User: My target is cytochrome c from a Rhodothermaceae bacterium. How does my starting minibinder sit on it?

Target: MVFRPAPIGCMSGMLAIMLWLALPSSTIAQTASADGEALYLTRCGSCHQADGEGITGVFPPLNEIDWVTGDKGRLIRIVLDGVMGEMQVGNTVYSGAMPPWKTFLGDQEMAALLTYIRTTWDNDASAVTENEVMLVRKATSDRTQAWTAEELADEANQGIPGSFGFFLSPSDTTGSN

Starting design: SEEEEDAHATRAFLAQEEIMLEEIAGHGLSPEDLEFNLRFLRAKRRQFERYIERRAEGRRRRQ

Here is the predicted structure of the unmutated complex.
């Protein structure tokens, strides 16, 4: 129910004003946001399991794994275009048959999903933003095959394109309100 | 047991394959994207079947 502000100078007006200010402006934004945990459980959980421990020899763990908590750009590349071939994960070699998700998940959904994966269980890595996903997707848009672990070890296939300098805008957003 | 582990892995594999097939069916992919995804799923299934087969053969040799 939407409350209009009360007339000026009324005690009821103060209560109505407080109710207006109490309505979170994020109500509409909630309908646009993706739920990273829900996406994980419905898209990834059958393979990597709810606890992120995977299935030894078949589906690698995601908990406390450098492929997950390390370089964000590398992780984004893996989920966008998939990975195929042998891959060392912890102390185990996996065949690395992770399917691509670029045609099924948008940038906002991917960011929410990867943030959940990087911050849940025993993971404590930085969040992934929608803009970071968009930049990587743009830079890799011509790709027509899954990654290999060897390709992903190359620094050219790591990091966020166009954001090498965290300080490119040091005066940044603090003045722009 | 190893057999129980392989059954669990098989259920997980089949569940994931179904999820991907549902995504493909629901998204109206271009012919190129459809072929890319189906080719990947076929390769992944072959890889999983070989994994399970090698484990079953190993068990028979130990009998």
């Amino acid at each position: 129910m939407v409350f209009r502000p009360a007339p000026i100078g009324c005690m009821s007006g103060m209560l109505a004003i407080m109710l207006w200010l109490a309505l979170p402006s994020s109500t509409i934004a909630q309908t646009a946001s993706a739920d990273g945990e829900a996406l994980y459980l419905t898209r990834c959980g059958s393979c990597h399991q709810a606890d992120g421990e995977g299935i030894t020899g078949v589906f690698p763990p995601l908990n406390e794994i450098d492929w997950v908590t390390g370089d964000k750009g590398r992780l984004i590349r893996i989920v966008l275009d998939g990975v195929m071939g042998e891959m060392q994960v912890g102390n185990t070699v996996y065949s690395g048959a992770m399917p691509p998700w670029k045609t099924f998940l948008g940038d906002q959904e991917m960011a929410a999903l990867l943030t959940y994966i990087r911050t849940t269980w025993d993971n404590d890595a930085s969040a992934v933003t929608e803009n970071e996903v968009m930049l990587v997707r743009k830079a890799t848009s011509d790709r027509t095959q899954a990654w290999t672990a060897e390709e992903l070890a190359d620094e050219a296939n790591q990091g966020i394109p166009g954001s090498f300098g965290f300080f490119l805008s040091p005066s940044d957003t603090t003045g722009s309100n | 047991s190893e057999e129980e582990e392989d059954a669990h892995a098989t259920r997980a594999f089949l569940a994931q394959e179904e999820i991907m097939l549902e995504e493909i069916a629901g998204h109206g992919l271009s012919p190129e994207d459809l072929e890319f995804n189906l080719r990947f799923l076929r390769a992944k299934r072959r890889q999983f079947e070989r994994y399970i087969e090698r484990r079953a053969e190993g068990r028979r040799r130990r009998q």

Reply: The structures and binding effects described here are predictions, not measurements, and may be mistaken. The binder lays two helices across a surface made largely of loops. On the first helix, H8, A9 and A12 meet target I55, V58 and F59, Q16 touches target C47, M20 rests against target P99, W101 and F104, and E23 forms a salt bridge with target R43. Binder I24, H27, L29 and N37 gather around target F104. On the second helix, F40 covers target M84 and A97 through P100, Q47 hydrogen-bonds to target S95, and F48 and Y51 reach target V58.

User: What does A15->E do?

Reply: Predicted affinity is essentially unchanged. Binder A15 only grazes target S46, and the longer glutamate makes fuller contact to no evident benefit. The starting design remains the running best.

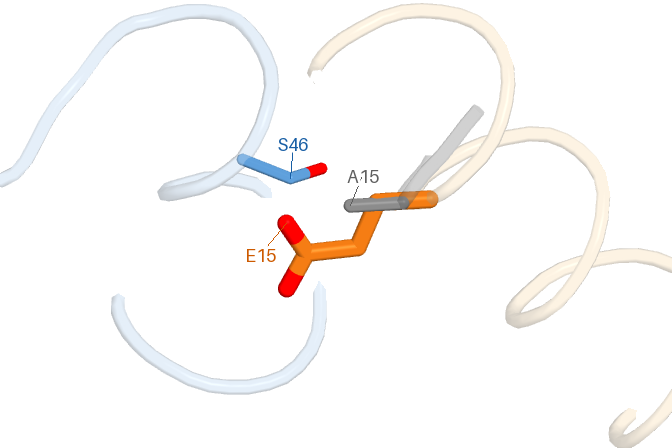
A15->E beside target S46, with the old side chain gray, the new one orange and the target blue. Each close-up shows one of several predicted models, with close polar atoms joined by dashes; the text follows the consensus of the predictions, so the two can differ.

User: And A15->G/E23->Q?

Reply: This variant is a far poorer predicted binder, with no reliable placement on the target. Glutamine lacks the charge that pairs binder E23 with target R43, and glycine tends to destabilize helices. Either could be responsible.

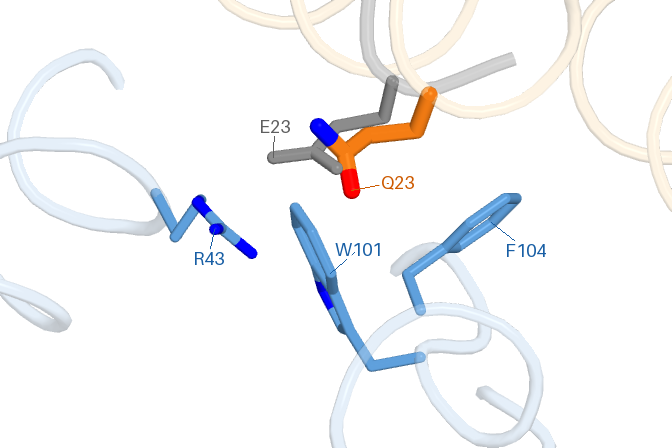
E23->Q with target R43, W101 and F104.

User: How does A12->G/M20->H fare?

Reply: Predicted affinity decreases sharply. No bound arrangement is trustworthy, so the reasons are inferred. Glycine removes the methyl group touching target F59, while histidine brings a polar ring to where methionine meets target P99, W101 and F104.

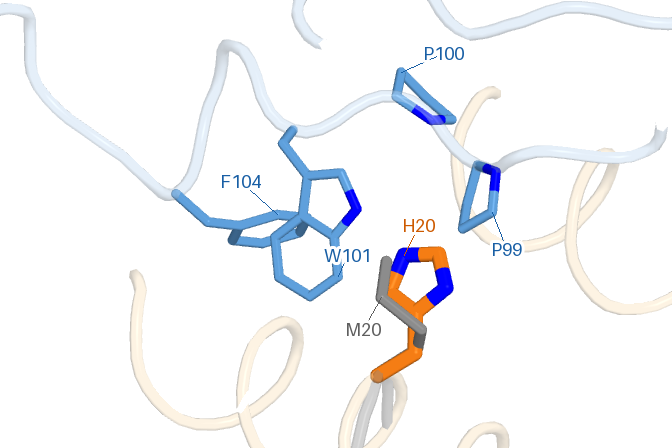
M20->H, overlaid on the earlier design's pose, with target P99, P100, W101 and F104.

User: What about Q16->N?

Reply: It is predicted to improve binding and becomes the running best. The shorter amide still touches target C47, while binder F36 gains contact with target K102 and binder K44 with target P99. The benefit may come from a small shift in how the binder settles.

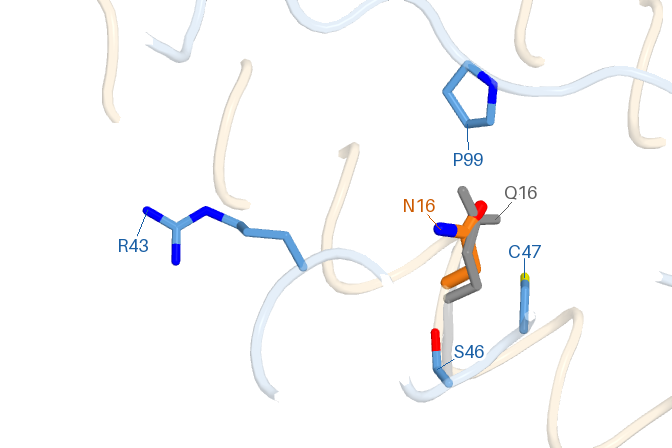
Q16->N with target R43, S46, C47 and P99.

User: What happens with L29->S/F40->W?

Reply: The pair is computed to be strongly unfavorable, and the binder's position becomes uncertain. Serine gives up the hydrophobic side chain lying against target F104. Tryptophan may be too large for the space binder F40 fills beside target M84 and A97 through P100. Their effects cannot be separated.

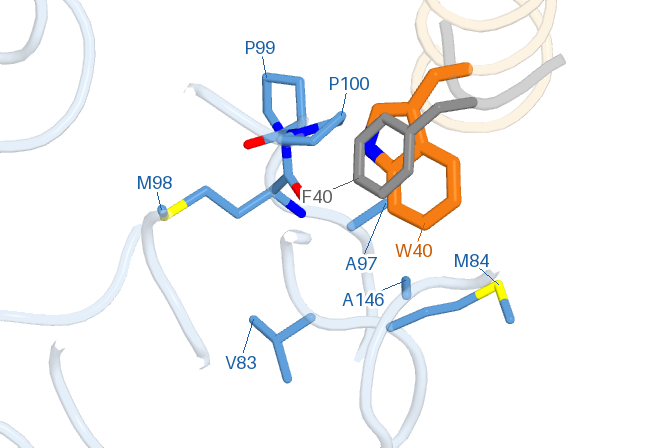
F40->W with target M84, A97, M98, P99 and P100.

User: And E23->W/F40->L?

Reply: These changes are predicted to impair binding severely, leaving no dependable model of the complex. Tryptophan cannot replace the salt bridge to target R43, and leucine offers less surface than phenylalanine to the target's M84 and proline patch. Neither can be blamed alone.

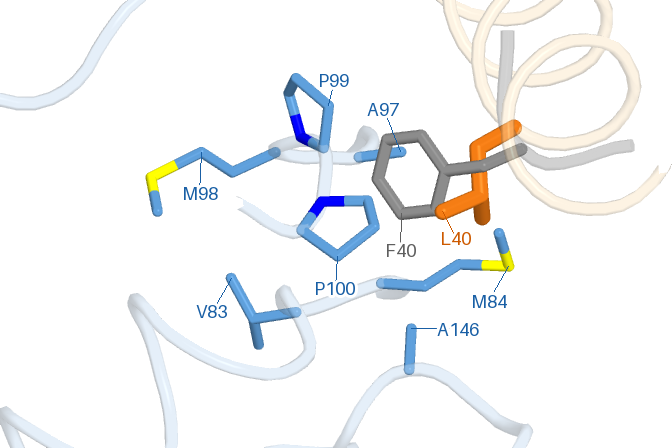
F40->L with target M84, A97, M98, P99 and P100.

User: How does N16->Q/Q47->F compare?

Reply: Predicted affinity increases, making this the running best. At binder position 47, a hydrogen bond to the backbone of target S95 gives way to a ring lying across target M84, G85, S95 and G96. Glycines leave the backbone exposed, which plausibly suits a flat aromatic group. The restored Q16 still touches target C47 and hydrogen-bonds to target S46 and the R43 backbone. This variant differs from the start only by Q47->F, so its advantage over the start belongs to that change.

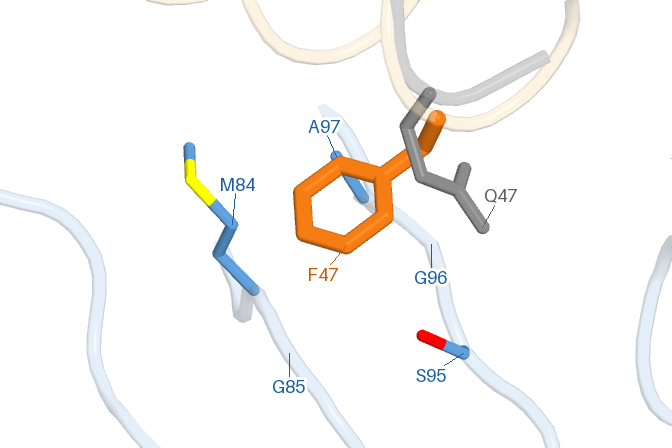
Q47->F with target M84, G85, S95, G96 and A97.

User: What does A12->V/M20->Y give?

Reply: It gives a much poorer predicted binder. Valine adds contact with target I55, and tyrosine keeps methionine's partners while hydrogen-bonding to the backbone of target P100. However, binder H8 loses target I55, binder Q16 loses its bond to target R43, and binder F36 loses target K102. The added bulk may push neighboring residues out of place.

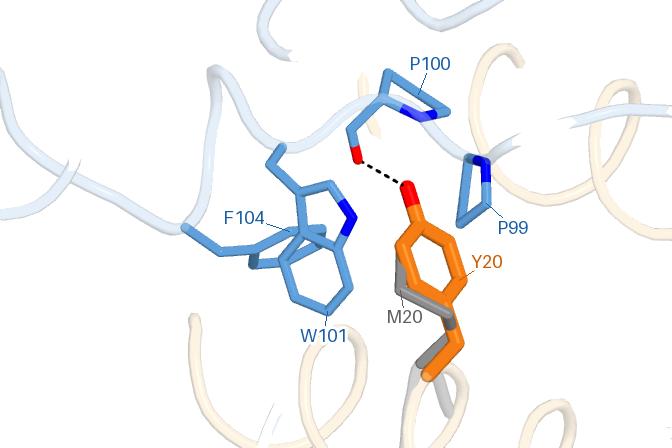
M20->Y with target P99, P100, W101 and F104.

User: And E23->Y?

Reply: Predicted affinity decreases greatly. Tyrosine still touches target W101 and F104, but the salt bridge to target R43 becomes a hydrogen bond, suggesting that the negative charge matters. Binder I24 also leaves target F104, and binder K44 loses its hydrogen bond to the backbone of target A97.

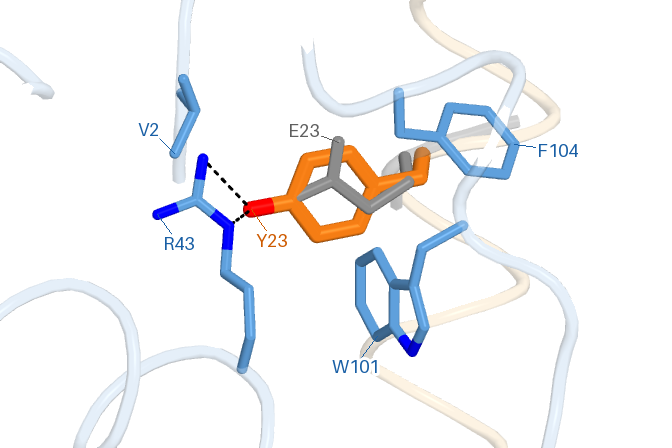
E23->Y with target V2, R43, W101 and F104.

User: What is the effect of Q16->I?

Reply: It is computed to be unfavorable. Isoleucine keeps contact with target C47 and reaches P99 and W101, but its side chain cannot hydrogen-bond to target S46 or the R43 backbone. The extra hydrophobic contact apparently does not make up the loss.

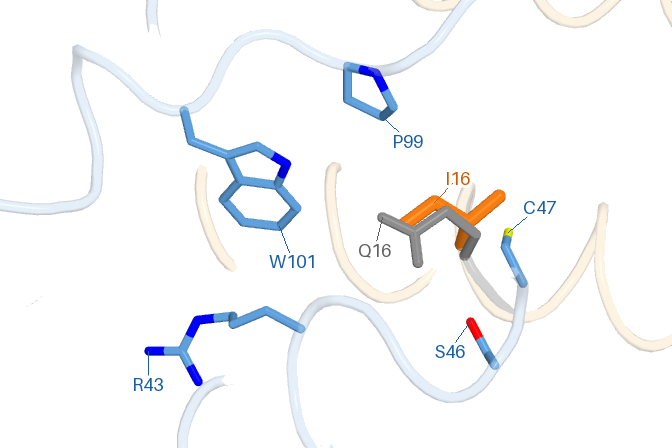
Q16->I with target R43, S46, C47, P99 and W101.

User: How about Y51->F?

Reply: This change is predicted to impair binding. Both rings lie against target G57 and V58, so the contacts do not explain why removing the hydroxyl matters.

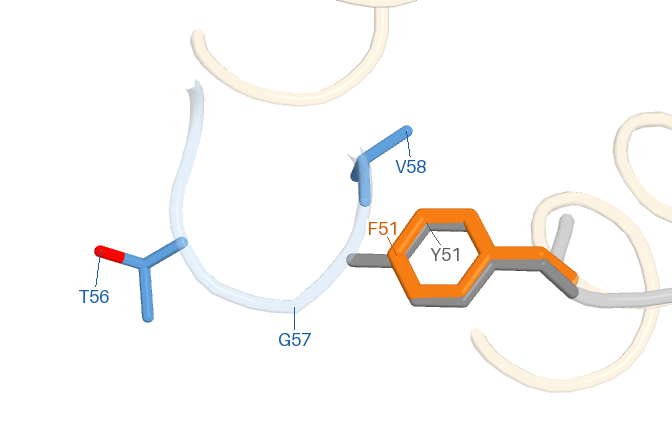
Y51->F with target T56, G57 and V58.

User: What comes of F47->A/G58->A?

Reply: The variant is a far poorer predicted binder. Alanine at binder position 47 merely brushes target S95 and G96 and no longer reaches M84 or G85. Binder position 58 has no consistent target contact before or after, so the missing ring is the likelier cause, though this pair does not isolate it.

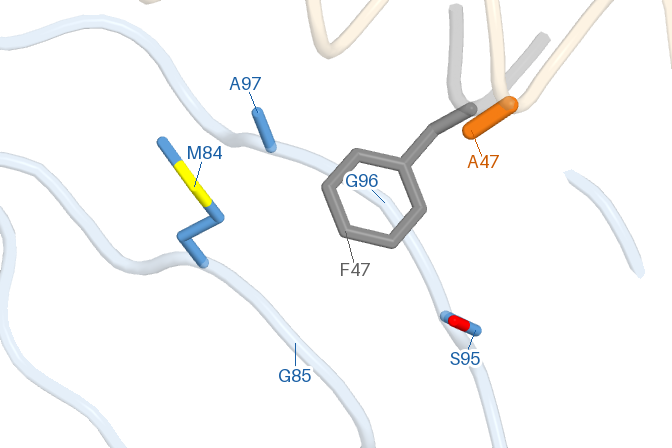
F47->A with target M84, G85, S95, G96 and A97.

User: And A9->I/L29->G?

Reply: Together they are computed to be highly unfavorable. Isoleucine engages target I55 and V58 more fully than alanine, and binder N37 gains a hydrogen bond to target T103. But glycine gives up leucine's contact with target F104, while binder F48 and Y51 lose target V58 and G57, respectively. A looser binder loop or crowding near position 9 could each contribute.

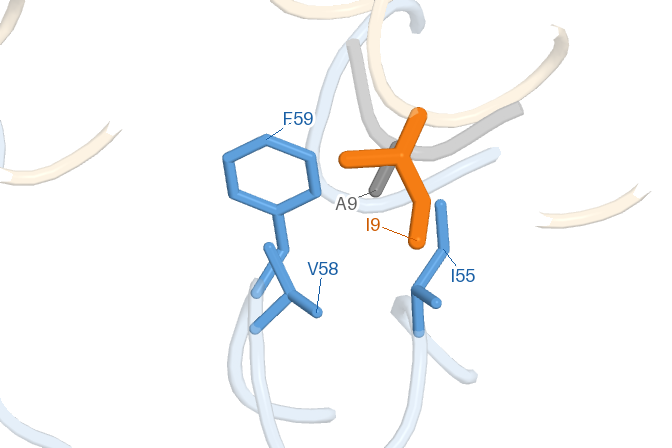
A9->I with target I55, V58 and F59.

User: What does Q16->W do?

Reply: Predicted affinity decreases steeply. Tryptophan touches target C47 and P99 without glutamine's hydrogen bonds, and binder F47 loses target G85. Alongside the asparagine and isoleucine results, this suggests a site suited to a modestly sized amide.

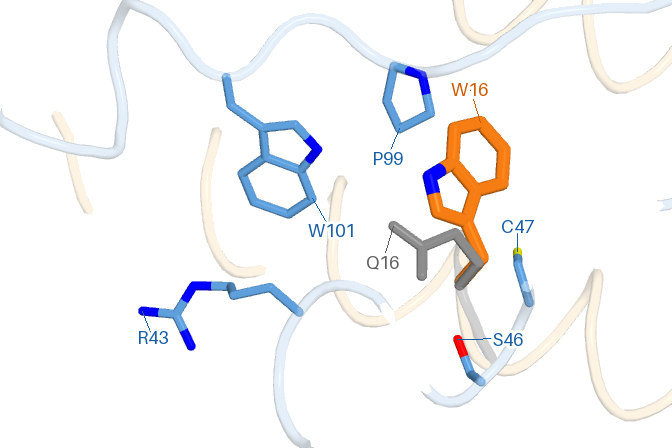
Q16->W with target R43, S46, C47, P99 and W101.

User: What about F47->A by itself?

Reply: On its own, it is predicted to impair binding severely. The ring's contacts with target M84, G85, S95 and G96 disappear, as does the bond from binder K44 to the backbone of target A97. Removing the ring is therefore enough for a large loss without G58->A.

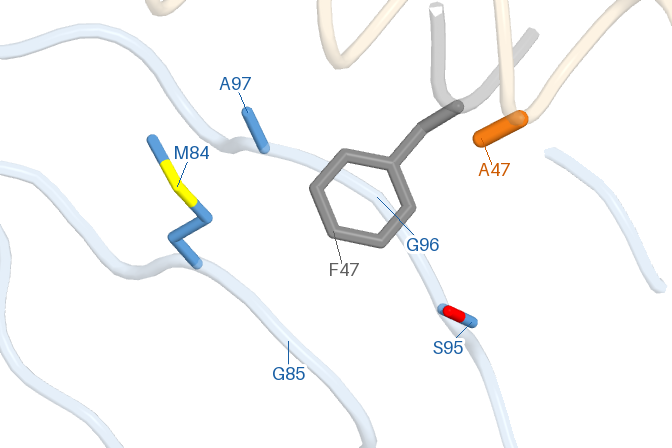
F47->A as a single change, with target M84, G85, S95, G96 and A97.

User: How does N37->W/R39->L turn out?

Reply: It is a much poorer predicted binder and cannot be placed with confidence. In the running best, N37 sits against target F104 and R39 hydrogen-bonds to the backbone of target T144. Tryptophan may crowd the former site, and leucine's side chain cannot supply the latter bond.

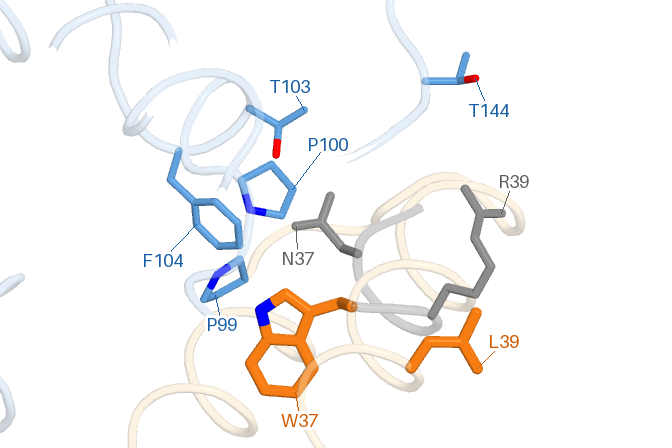
N37->W/R39->L with target P99, P100, T103, F104 and T144.

User: And A12->L/F47->L?

Reply: The combination is computed to be very unfavorable. Binder L12 keeps target F59 and adds I55, which binder H8 loses. Binder L47 retains target M84 and G96 but not G85 or S95, and binder K44 trades its bond to target A97 for contact with P99. Crowding at position 12 and thinner coverage at 47 are both plausible causes.

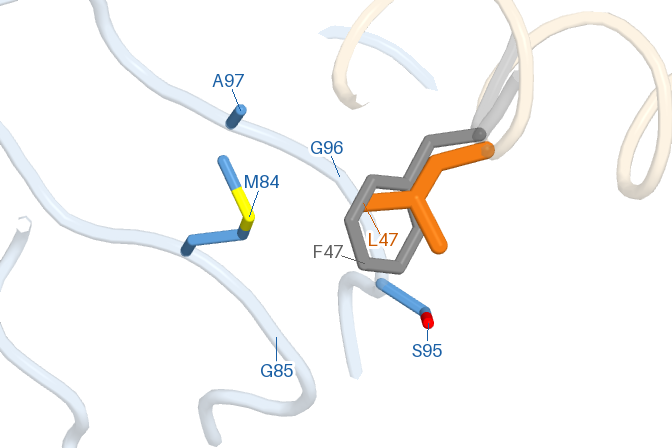
F47->L with target M84, G85, S95, G96 and A97.

User: What happens with F40->I/K44->M?

Reply: This variant is a better predicted binder and becomes the running best. Isoleucine keeps target P99 and P100 but gives up M84, A97, M98 and A146. Methionine loses lysine's hydrogen bond to the backbone of target A97 and lies against A97 and P99. Elsewhere, binder A9, E32 and F36 gain contact with target I55, T144 and D81, respectively, while binder F47 loses target G85. The new side chains may fit this nonpolar patch better together, but neither can be credited alone.

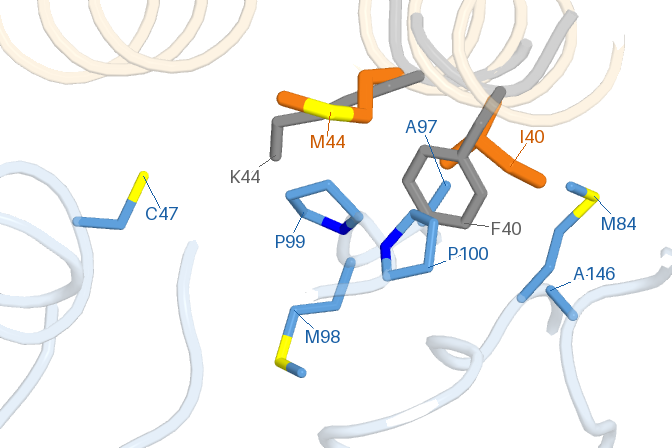
F40->I/K44->M with target M84, A97, M98, P99, P100 and A146.

User: Which design is best overall?

Reply: It is the one carrying F40->I/K44->M/Q47->F, a far better predicted binder than the start, with a confidently modelled interface.

Final design: SEEEEDAHATRAFLAQEEIMLEEIAGHGLSPEDLEFNLRILRAMRRFFERYIERRAEGRRRRQ

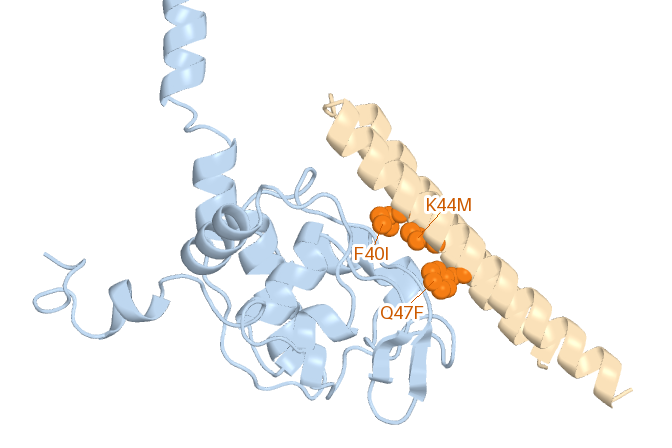
The final complex, with the target pale blue, the binder pale orange and the side chains that differ from the start as orange spheres.

User: What does this target want from a binder?

Reply: The predictions favor a nonpolar core with well-placed polar partners. Single changes give the clearest guidance: phenylalanine at binder position 47 against target M84, S95 and G96, glutamate at 23 opposite target R43, an amide at 16 near target S46 and C47, and tyrosine over phenylalanine at 51.

Combined changes more tentatively favor binder I40 and M44 over target P99, binder M20 and L29 around target F104, and small alanines at binder positions 9 and 12. They also support keeping binder N37 and R39.

The predictions disfavor shrinking the ring at 47, removing the charge at 23, and putting bulky hydrophobic groups at 16. Every variant introducing glycine or tryptophan also fares poorly, though most carry another change. Extra contact alone is an unreliable guide, since a larger side chain often gains its own contacts while its neighbors lose theirs.